Side-chain swaps in a minibinder against an effector-associated domain-containing protein

The target, a protein from Saprospirales or possibly one domain of it, had this sequence: MHLFSAIRDLIERNQIDAALQSMRTLLDNSPLLQEAIHQSARWKDIQSQIRRGAVGHEDANVTKNQIRDGLLGLQEIEEQEQQPAIPGGNREDGCDVSDCGEDL

The starting minibinder, 84 residues long, had this one: SVLFTEEELWGSLKVAAAKYVLNAIKKGKSADEAFEAHLNFVEKNWKEAGDEDDSLQYEQRFNFIKENREKVKEIFEEVFKEFQ

This is the structural model for those sequences.
């Protein structure tokens, strides 16, 4: 799993452009390559907007976090495809049944 | 800047080494063949880049590998031994 450890390290060190290029290397000949290219293009665009002063810091951070989430999502999907099937299913809804009674 | 720092280049090369070495082992090829396959991939992406930023980044990576050829080959060999 050192491939995904190395990409995770780049993300944690805020080296997102390098993480995206590494992900595009990993996803060569994968249908997921286009999504990695898309996120790379978004990252380059937001950096250009910051340099031009065309975006405020708060809005830039929202976009950067969306790109990080997209990158982490690609990593997670690719990790699952390279591992044996996960034993047993898990519910990912964010609450268990006994505690989810107070929604507005 | 669109160009990578040296730290980013080394980090990205470790990812590439793992991918290319595992593929080489699968095909019964050597660590040097994995290294050459990655260098060829970088050159291809440099020459076929669809935008200027990609072209500059792949050119930088290509030149960095050539300038540090022995150290990059050592990384590929170390990864190769790890997977034996």
């Amino acid at each position: 799993m050192h491939l995904f450890s190395a990409i995770r390290d780049l993300i944690e060190r805020n080296q997102i452009d390098a993480a995206l290029q590494s992900m595009r290397t990993l996803l060569d000949n994968s249908p997921l390559l286009q999504e990695a290219i898309h996120q790379s293009a978004r990252w380059k665009d937001i950096q250009s907007q910051i340099r031009r002063g065309a975006v405020g810091h708060e809005d830039a951070n929202v976009t950067k976090n969306q790109i990080r989430d997209g990158l982490l999502g690609l990593q997670e999907i690719e990790e699952q495809e390279q591992q044996p099937a996960i034993p047993g299913g898990n519910r990912e809804d964010g609450c268990d049944v006994s505690d989810c009674g107070e929604d507005l | 800047s669109v160009l990578f720092t040296e730290e980013e280049l080394w980090g990205s090369l470790k990812v590439a080494a793992a991918k290319y070495v595992l593929n080489a082992i699968k095909k019964g090829k050597s660590a040097d063949e994995a290294f050459e396959a990655h260098l060829n991939f970088v050159e291809k992406n440099w020459k076929e880049a669809g935008d200027e930023d990609d072209s500059l980044q792949y050119e930088q990576r290509f030149n960095f590998i050539k300038e540090n050829r022995e150290k990059v080959k050592e990384i590929f060999e170390e990864v190769f031994k790890e997977f034996q």

The site lay mainly on the target's N-terminal helices. It included the hydrophobic Leu3, Phe4, Ala6, Ile7, Ala18 and Leu26, the polar Gln15, Gln21, Ser22, Thr25 and Gln82, and the charged Asp17, Arg24, Asp28 and Lys44. All structures and binding effects here were a model's predictions, plausible perhaps but never measured.

Each mutant was made from and compared with the template, the best design up to that point. The first template was the starting binder, which could not be placed reliably on the target.

1. Ser12 to Met, in the binder's first helix, was predicted to improve binding greatly. The binder now took up a defined position, with Met12 resting against target Ala18. A long, flexible, nonpolar side chain could presumably cover a surface that the small, polar serine could not. This mutant became the template.

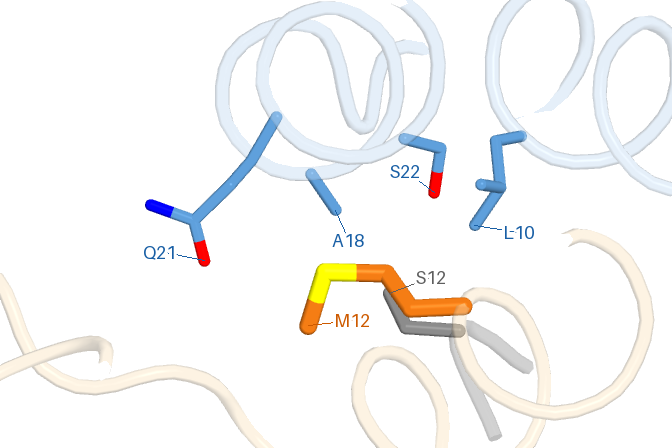
Ser12 to Met near target Leu10, Ala18, Gln21 and Ser22, with the old side chain gray, the new one orange and target residues blue. Only one of the repeated predictions is pictured each time, with dashes for its possible hydrogen bonds; a bond that most other predictions lack is treated as absent in the text.

2. Gly11 to Glu, Ala18 to Ile and Asp54 to Glu gave a far lower predicted affinity. In the template's first helix, Gly11 had grazed target Leu10 and Ala18 had lain against target Leu3, while Asp54 in the third helix formed salt bridges with target Arg24 and Lys44. The mutant had no dependable placement. Each swap added bulk, but none could be blamed individually.

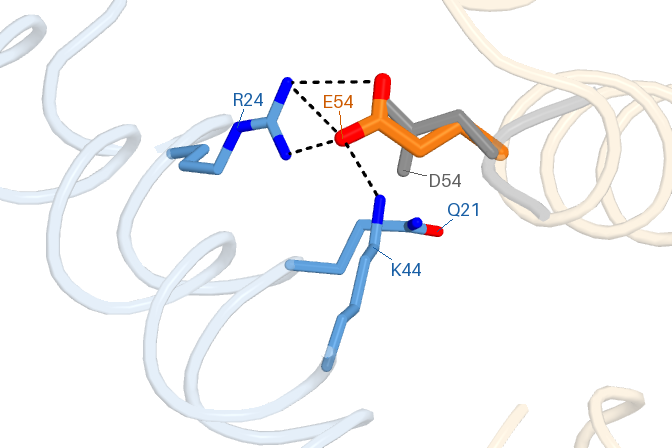
Asp54 to Glu, with target Gln21, Arg24 and Lys44.

3. Val2 to Ile, Val15 to Met and Phe41 to Arg were predicted to impair binding. Val15, in the first helix, had nestled among target Ala6, Ile7, Ser22 and Leu26, and methionine traded Leu26 for Leu3. Arg41, in the second helix, formed salt bridges with target Asp28 and Asp103 but gave up the phenylalanine's contact with Thr25. The binder shifted and its Lys19 also left target Thr25, so the new charge pairs seemingly did not repay the disturbed packing.

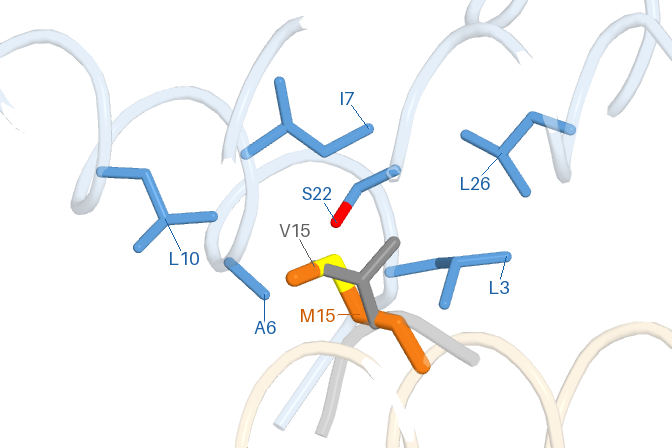
Val15 to Met, with target Leu3, Ala6, Ile7, Leu10, Ser22 and Leu26.

4. With Glu7 to Phe, Val15 to Leu and Asp53 to Asn, the mutant scored far below the template. Phe7 could only lean on target Arg13, whereas glutamate had formed a salt bridge with it and a hydrogen bond to Gln15. Leu15 kept target Ile7 and reached Leu3 but lost Ala6, Ser22 and Leu26, suggesting a poorer fit than valine. Asn53 let go of target Lys44, and polar contacts gained elsewhere did not compensate.

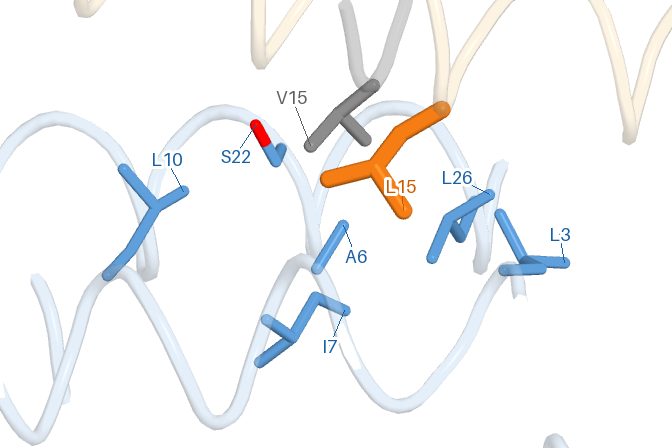
Val15 to Leu, with target Leu3, Ala6, Ile7, Leu10, Ser22 and Leu26.

5. Asp54 to Tyr, on its own, was predicted to make the binder bind far more weakly. Tyrosine hydrogen-bonded to target Arg24 and lay against Lys44, but could not reproduce the salt bridges. Although binder Asp51 and Asp53 now paired with that lysine, Gln57 lost its bonds to target Asp17 and Lys44. A compact acid apparently suited this basic patch better than a neutral ring.

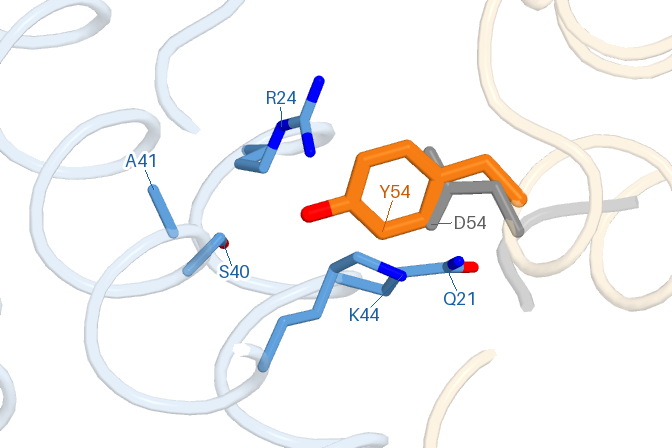
Asp54 to Tyr, with target Gln21, Arg24, Ser40, Ala41 and Lys44.

6. Predicted affinity was lower after Val2 to Ala, Asp53 to Glu and Arg61 to Val. The longer Glu53 brought its negative charge near target Asp17, and Val61 could not make the hydrogen bond that arginine had given target Gln21. The binder moved, and its Gln57 lost bonds to target Gln21 and Lys44. Repulsion and lost hydrogen bonding may both have contributed.

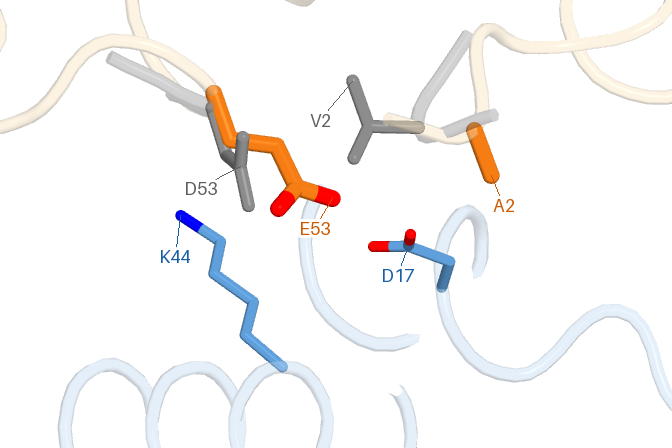
Asp53 to Glu and Val2 to Ala, with target Asp17 and Lys44.

7. Val2 to Ile, Asp51 to Gly and Phe83 to Leu left predicted affinity about unchanged. Ile2, in the N-terminal loop, found target Lys44, while Leu83, near the C-terminus, lost the phenylalanine's contact with target Leu3. Loop position 51 held no lasting contact in either form. These positions appeared peripheral, and the template was kept.

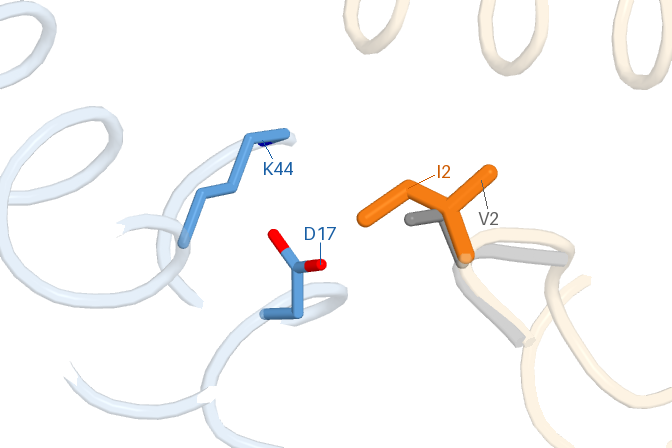
Val2 to Ile, with target Asp17 and Lys44.

8. Met12 to Gln, Phe41 to Gln and Gln57 to Glu were predicted to impair binding severely. No reliable complex emerged. Met12 and Phe41 had offered nonpolar surface to target Ala18 and to Thr25 and Asp28, respectively, and Gln57 had hydrogen-bonded to target Asp17, Gln21 and Lys44. Glutamate cannot donate a hydrogen bond and might repel Asp17, but the lost packing was an equally plausible cause.

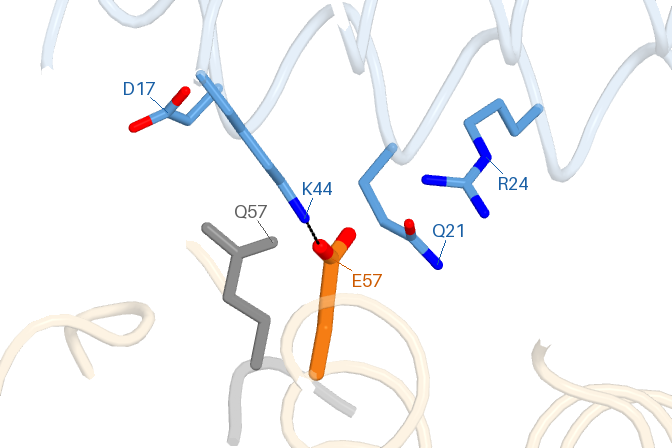
Gln57 to Glu, with target Asp17, Gln21, Arg24 and Lys44.

9. The mutant carrying Ala16 to Gln, Gln57 to Glu and Phe83 to Leu scored far below the template. Again the binder's position was uncertain. Leu83 had been tolerated in mutant 7, so suspicion fell on the acid at 57 or the extra bulk at 16, where alanine had just brushed target Thr25.

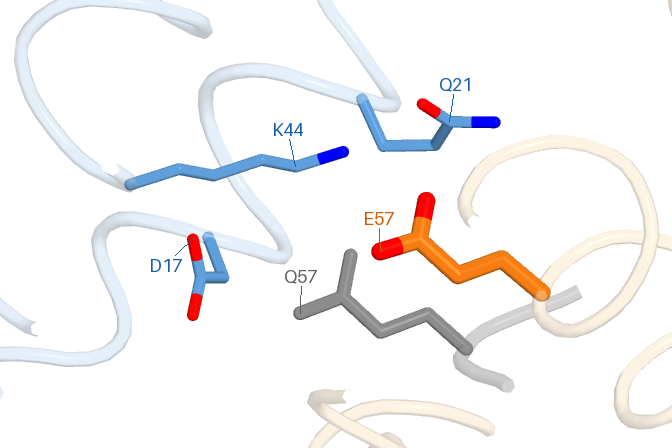
Gln57 to Glu, with target Asp17, Gln21 and Lys44.

10. With Ala18 to Glu, Lys26 to Arg and Arg61 to Gln, the binder was predicted to bind more tightly. Glu18 exchanged the alanine's contact with target Leu3 for packing against Phe4 and Ala6, and hydrogen-bonded to Ser5 and the backbone of Ser5 and Ala6. These residues begin a helix, where exposed backbone NH groups suit a carboxylate. Arg26 bonded to the side chain and backbone of target Gln82, which lysine had only skimmed, and Gln61 preserved the bond to target Gln21. The credit could not be divided, and all three swaps entered the template.

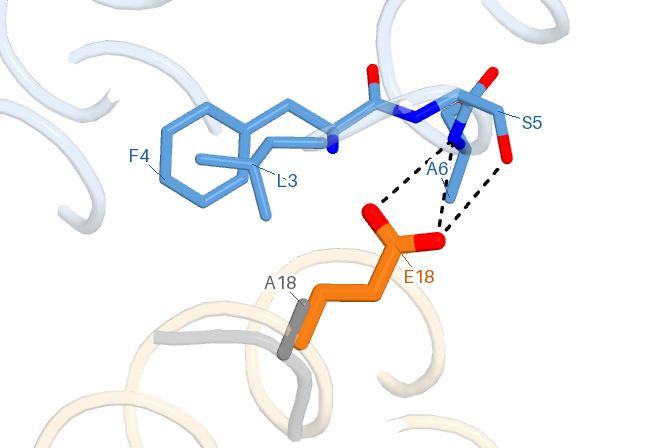
Ala18 to Glu, with target Leu3, Phe4, Ser5 and Ala6.

11. Phe83 to Leu alone made little difference to predicted affinity. Leucine sat closer against target Leu3, while binder Glu18 lost its backbone bonds to target Ser5 and Ala6. Either the changes offset each other or those bonds were not decisive. The template stood.

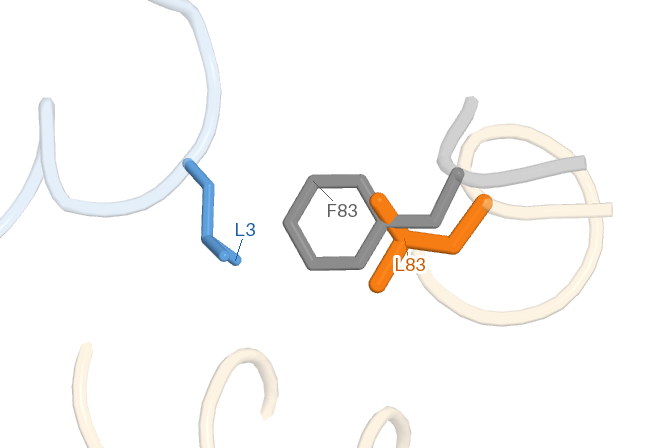
Phe83 to Leu, with target Leu3.

12. Glu7 to Arg, Ala16 to Asn and Arg26 to Lys lowered predicted affinity sharply. Arg7 lay near target Arg13 and Lys26 near target Arg91, both pairings of like charge. The bonds to target Gln82 disappeared, as did those from binder Glu18 to the target backbone. Asn16 pressed against target Thr25 without rescuing the design.

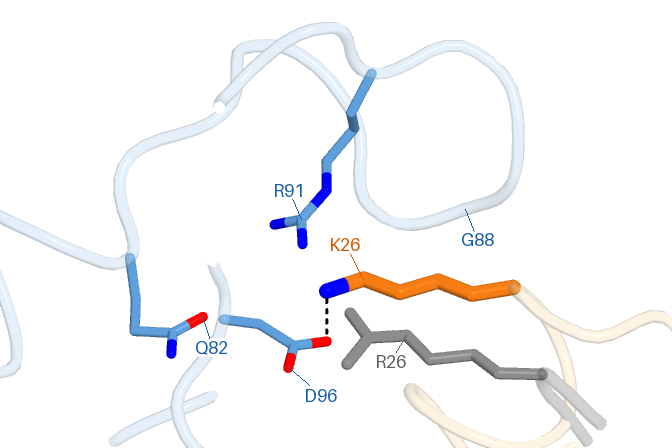
Arg26 to Lys, with target Gln82, Gly88, Arg91 and Asp96.

13. Ala16 to Phe, Arg26 to Lys and Glu78 to Lys gave a mutant predicted to bind much more weakly. Phe16 met target Ser22 and Thr25, but Lys26 lost the bonds to target Gln82, and position 78 stayed clear of the target. Arginine's guanidinium group may have served better than lysine's amine, although both returns to lysine came with a larger residue at 16.

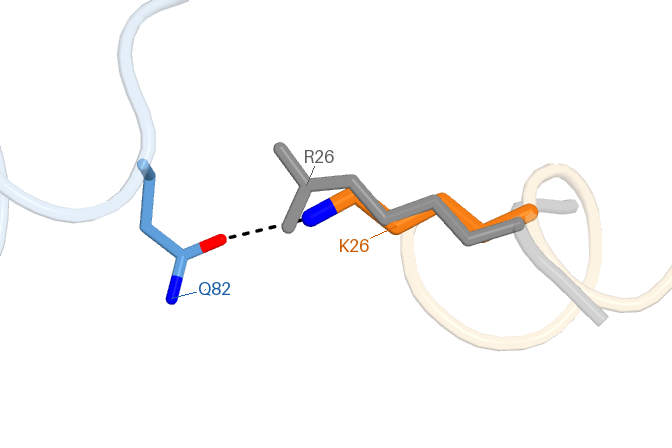
Arg26 to Lys, with target Gln82.

14. Predicted affinity was far lower with Val2 to Tyr, Val15 to Ile and Gln57 to His. Ile15 lost target Ile7, His57 failed to keep the hydrogen bond to target Gln21, and Tyr2 found no lasting partner. Binder Glu18 also lost target Phe4 and its backbone bonds. Even an extra methylene at 15 may have been too much, though that swap was not isolated.

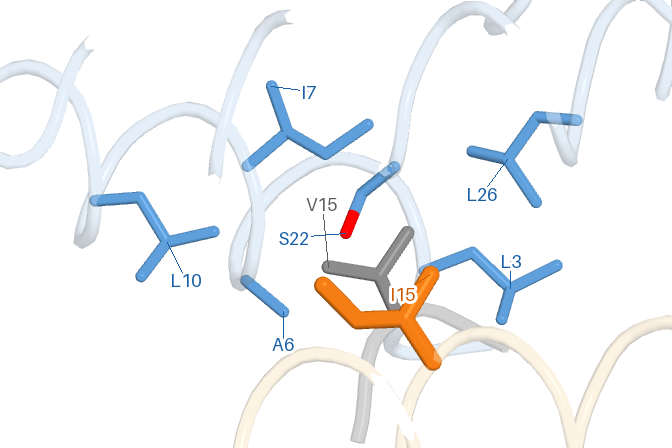
Val15 to Ile, with target Leu3, Ala6, Ile7, Leu10, Ser22 and Leu26.

15. Met12 to Glu alone was predicted to impair binding drastically. Methionine had lain across target Ala18 and Gln21, and without it the binder could no longer be placed reliably. Burying a carboxylate there would probably be costly. Together with the serine and glutamine versions, this pointed to a need for a nonpolar side chain.

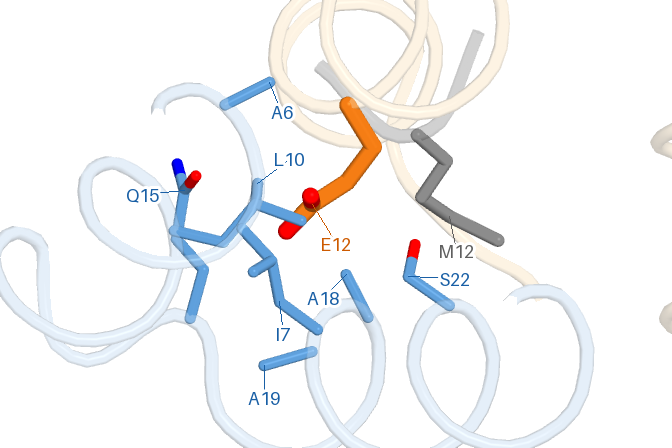
Met12 to Glu, laid onto the template's pose, with target Ala6, Ile7, Leu10, Gln15, Ala18, Ala19 and Ser22.

16. With Glu7 to Gln, Lys14 to Asn and Gln57 to Thr, the mutant scored about level with the template, which was retained. Thr57 kept the hydrogen bond to target Gln21, suggesting that another neutral polar residue could fill that role. Gln7 only brushed target Gln15, much as glutamate had in this template, and Asn14 drew back from target Ala6 at little apparent cost.

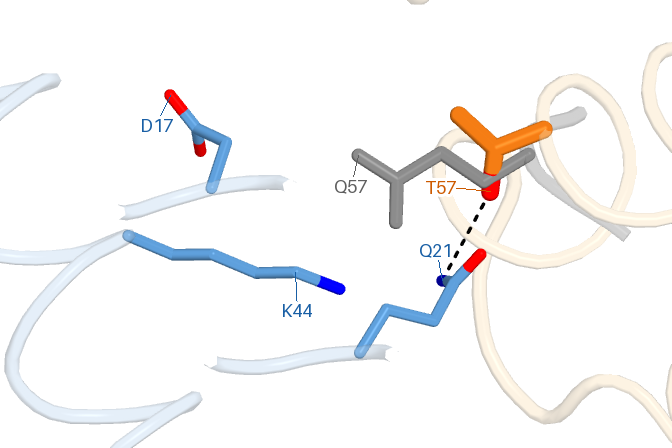
Gln57 to Thr, with target Asp17, Gln21 and Lys44.

17. Phe4 to Leu, Val15 to Phe and Phe41 to Met gave a much lower predicted affinity. The complex lost its defined arrangement. Binder Phe4, in the N-terminal loop, had covered target Asp17, Ala18 and Gln21, and Phe41 had covered target Thr25 and Asp28. Removing those rings or crowding one into the valine's space could each have been responsible.

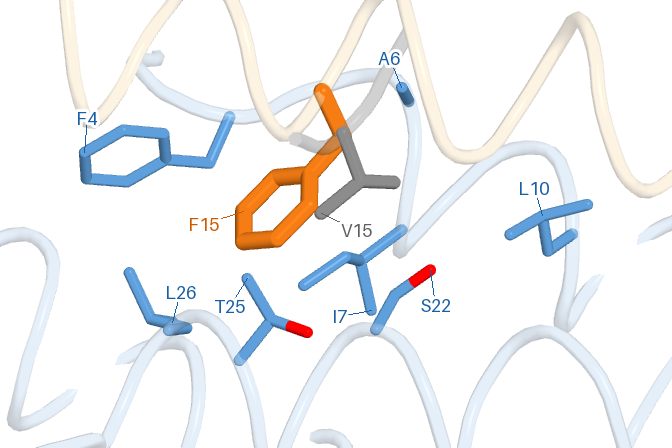
Val15 to Phe, with target Phe4, Ala6, Ile7, Leu10, Ser22, Thr25 and Leu26.

18. Asn45 to Lys, Glu59 to Lys and Phe83 to Leu were predicted to improve binding. Neither lysine, in the second and third helices, held a target contact, and Leu83 only grazed target Leu3. Binder Glu7 regained its hydrogen bond to target Gln15, but the contacts did not really explain the gain. Since Leu83 alone had changed little, the lysines may have helped by reducing the binder's negative charge opposite an acidic target. All three swaps were kept.

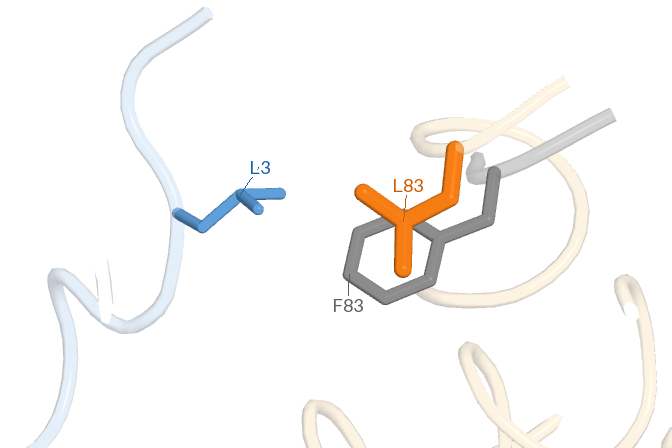
Phe83 to Leu, with target Leu3.

Mutant 18 was the best design overall, combining Met12, Glu18, Arg26, Lys45, Lys59, Gln61 and Leu83. It had a confidently modelled interface and scored far above the starting binder.

Its sequence was: SVLFTEEELWGMLKVAAEKYVLNAIRKGKSADEAFEAHLNFVEKKWKEAGDEDDSLQYKQQFNFIKENREKVKEIFEEVFKELQ

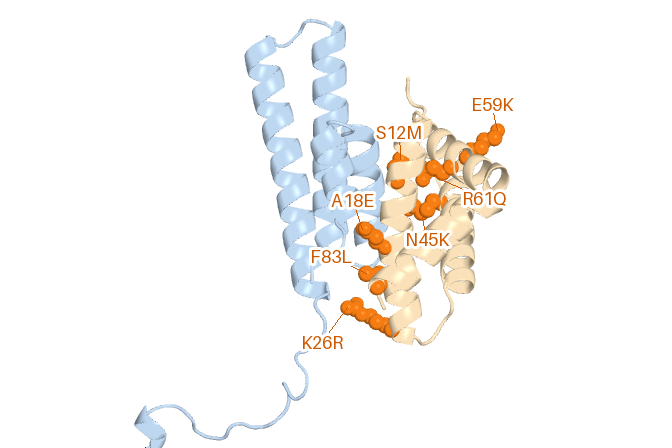
The whole final complex, with the target pale blue, the binder pale orange and side chains that differ from the start as orange spheres.

The predictions favored a nonpolar center with polar contacts around it. Single swaps gave the firmest evidence, for methionine at binder position 12 over target Ala18 and Gln21, and for aspartate at 54 facing target Arg24. Combined swaps suggested keeping the small Val15 against target Ala6, Ile7 and Ser22, a small residue at 16, and the rings of Phe4 and Phe41. Around the edge, the predictions favored Glu18 at the start of the target's first helix, Arg26 beside target Gln82, and neutral hydrogen-bonding residues at 57 and 61 for target Gln21. Position 83 accepted either leucine or phenylalanine.

The predictions disfavored polar or charged residues at 12 and tyrosine at 54. With less certainty, they also argued against larger side chains at 15 or 16, acids brought close to target Asp17, and positive charge beside target Arg13.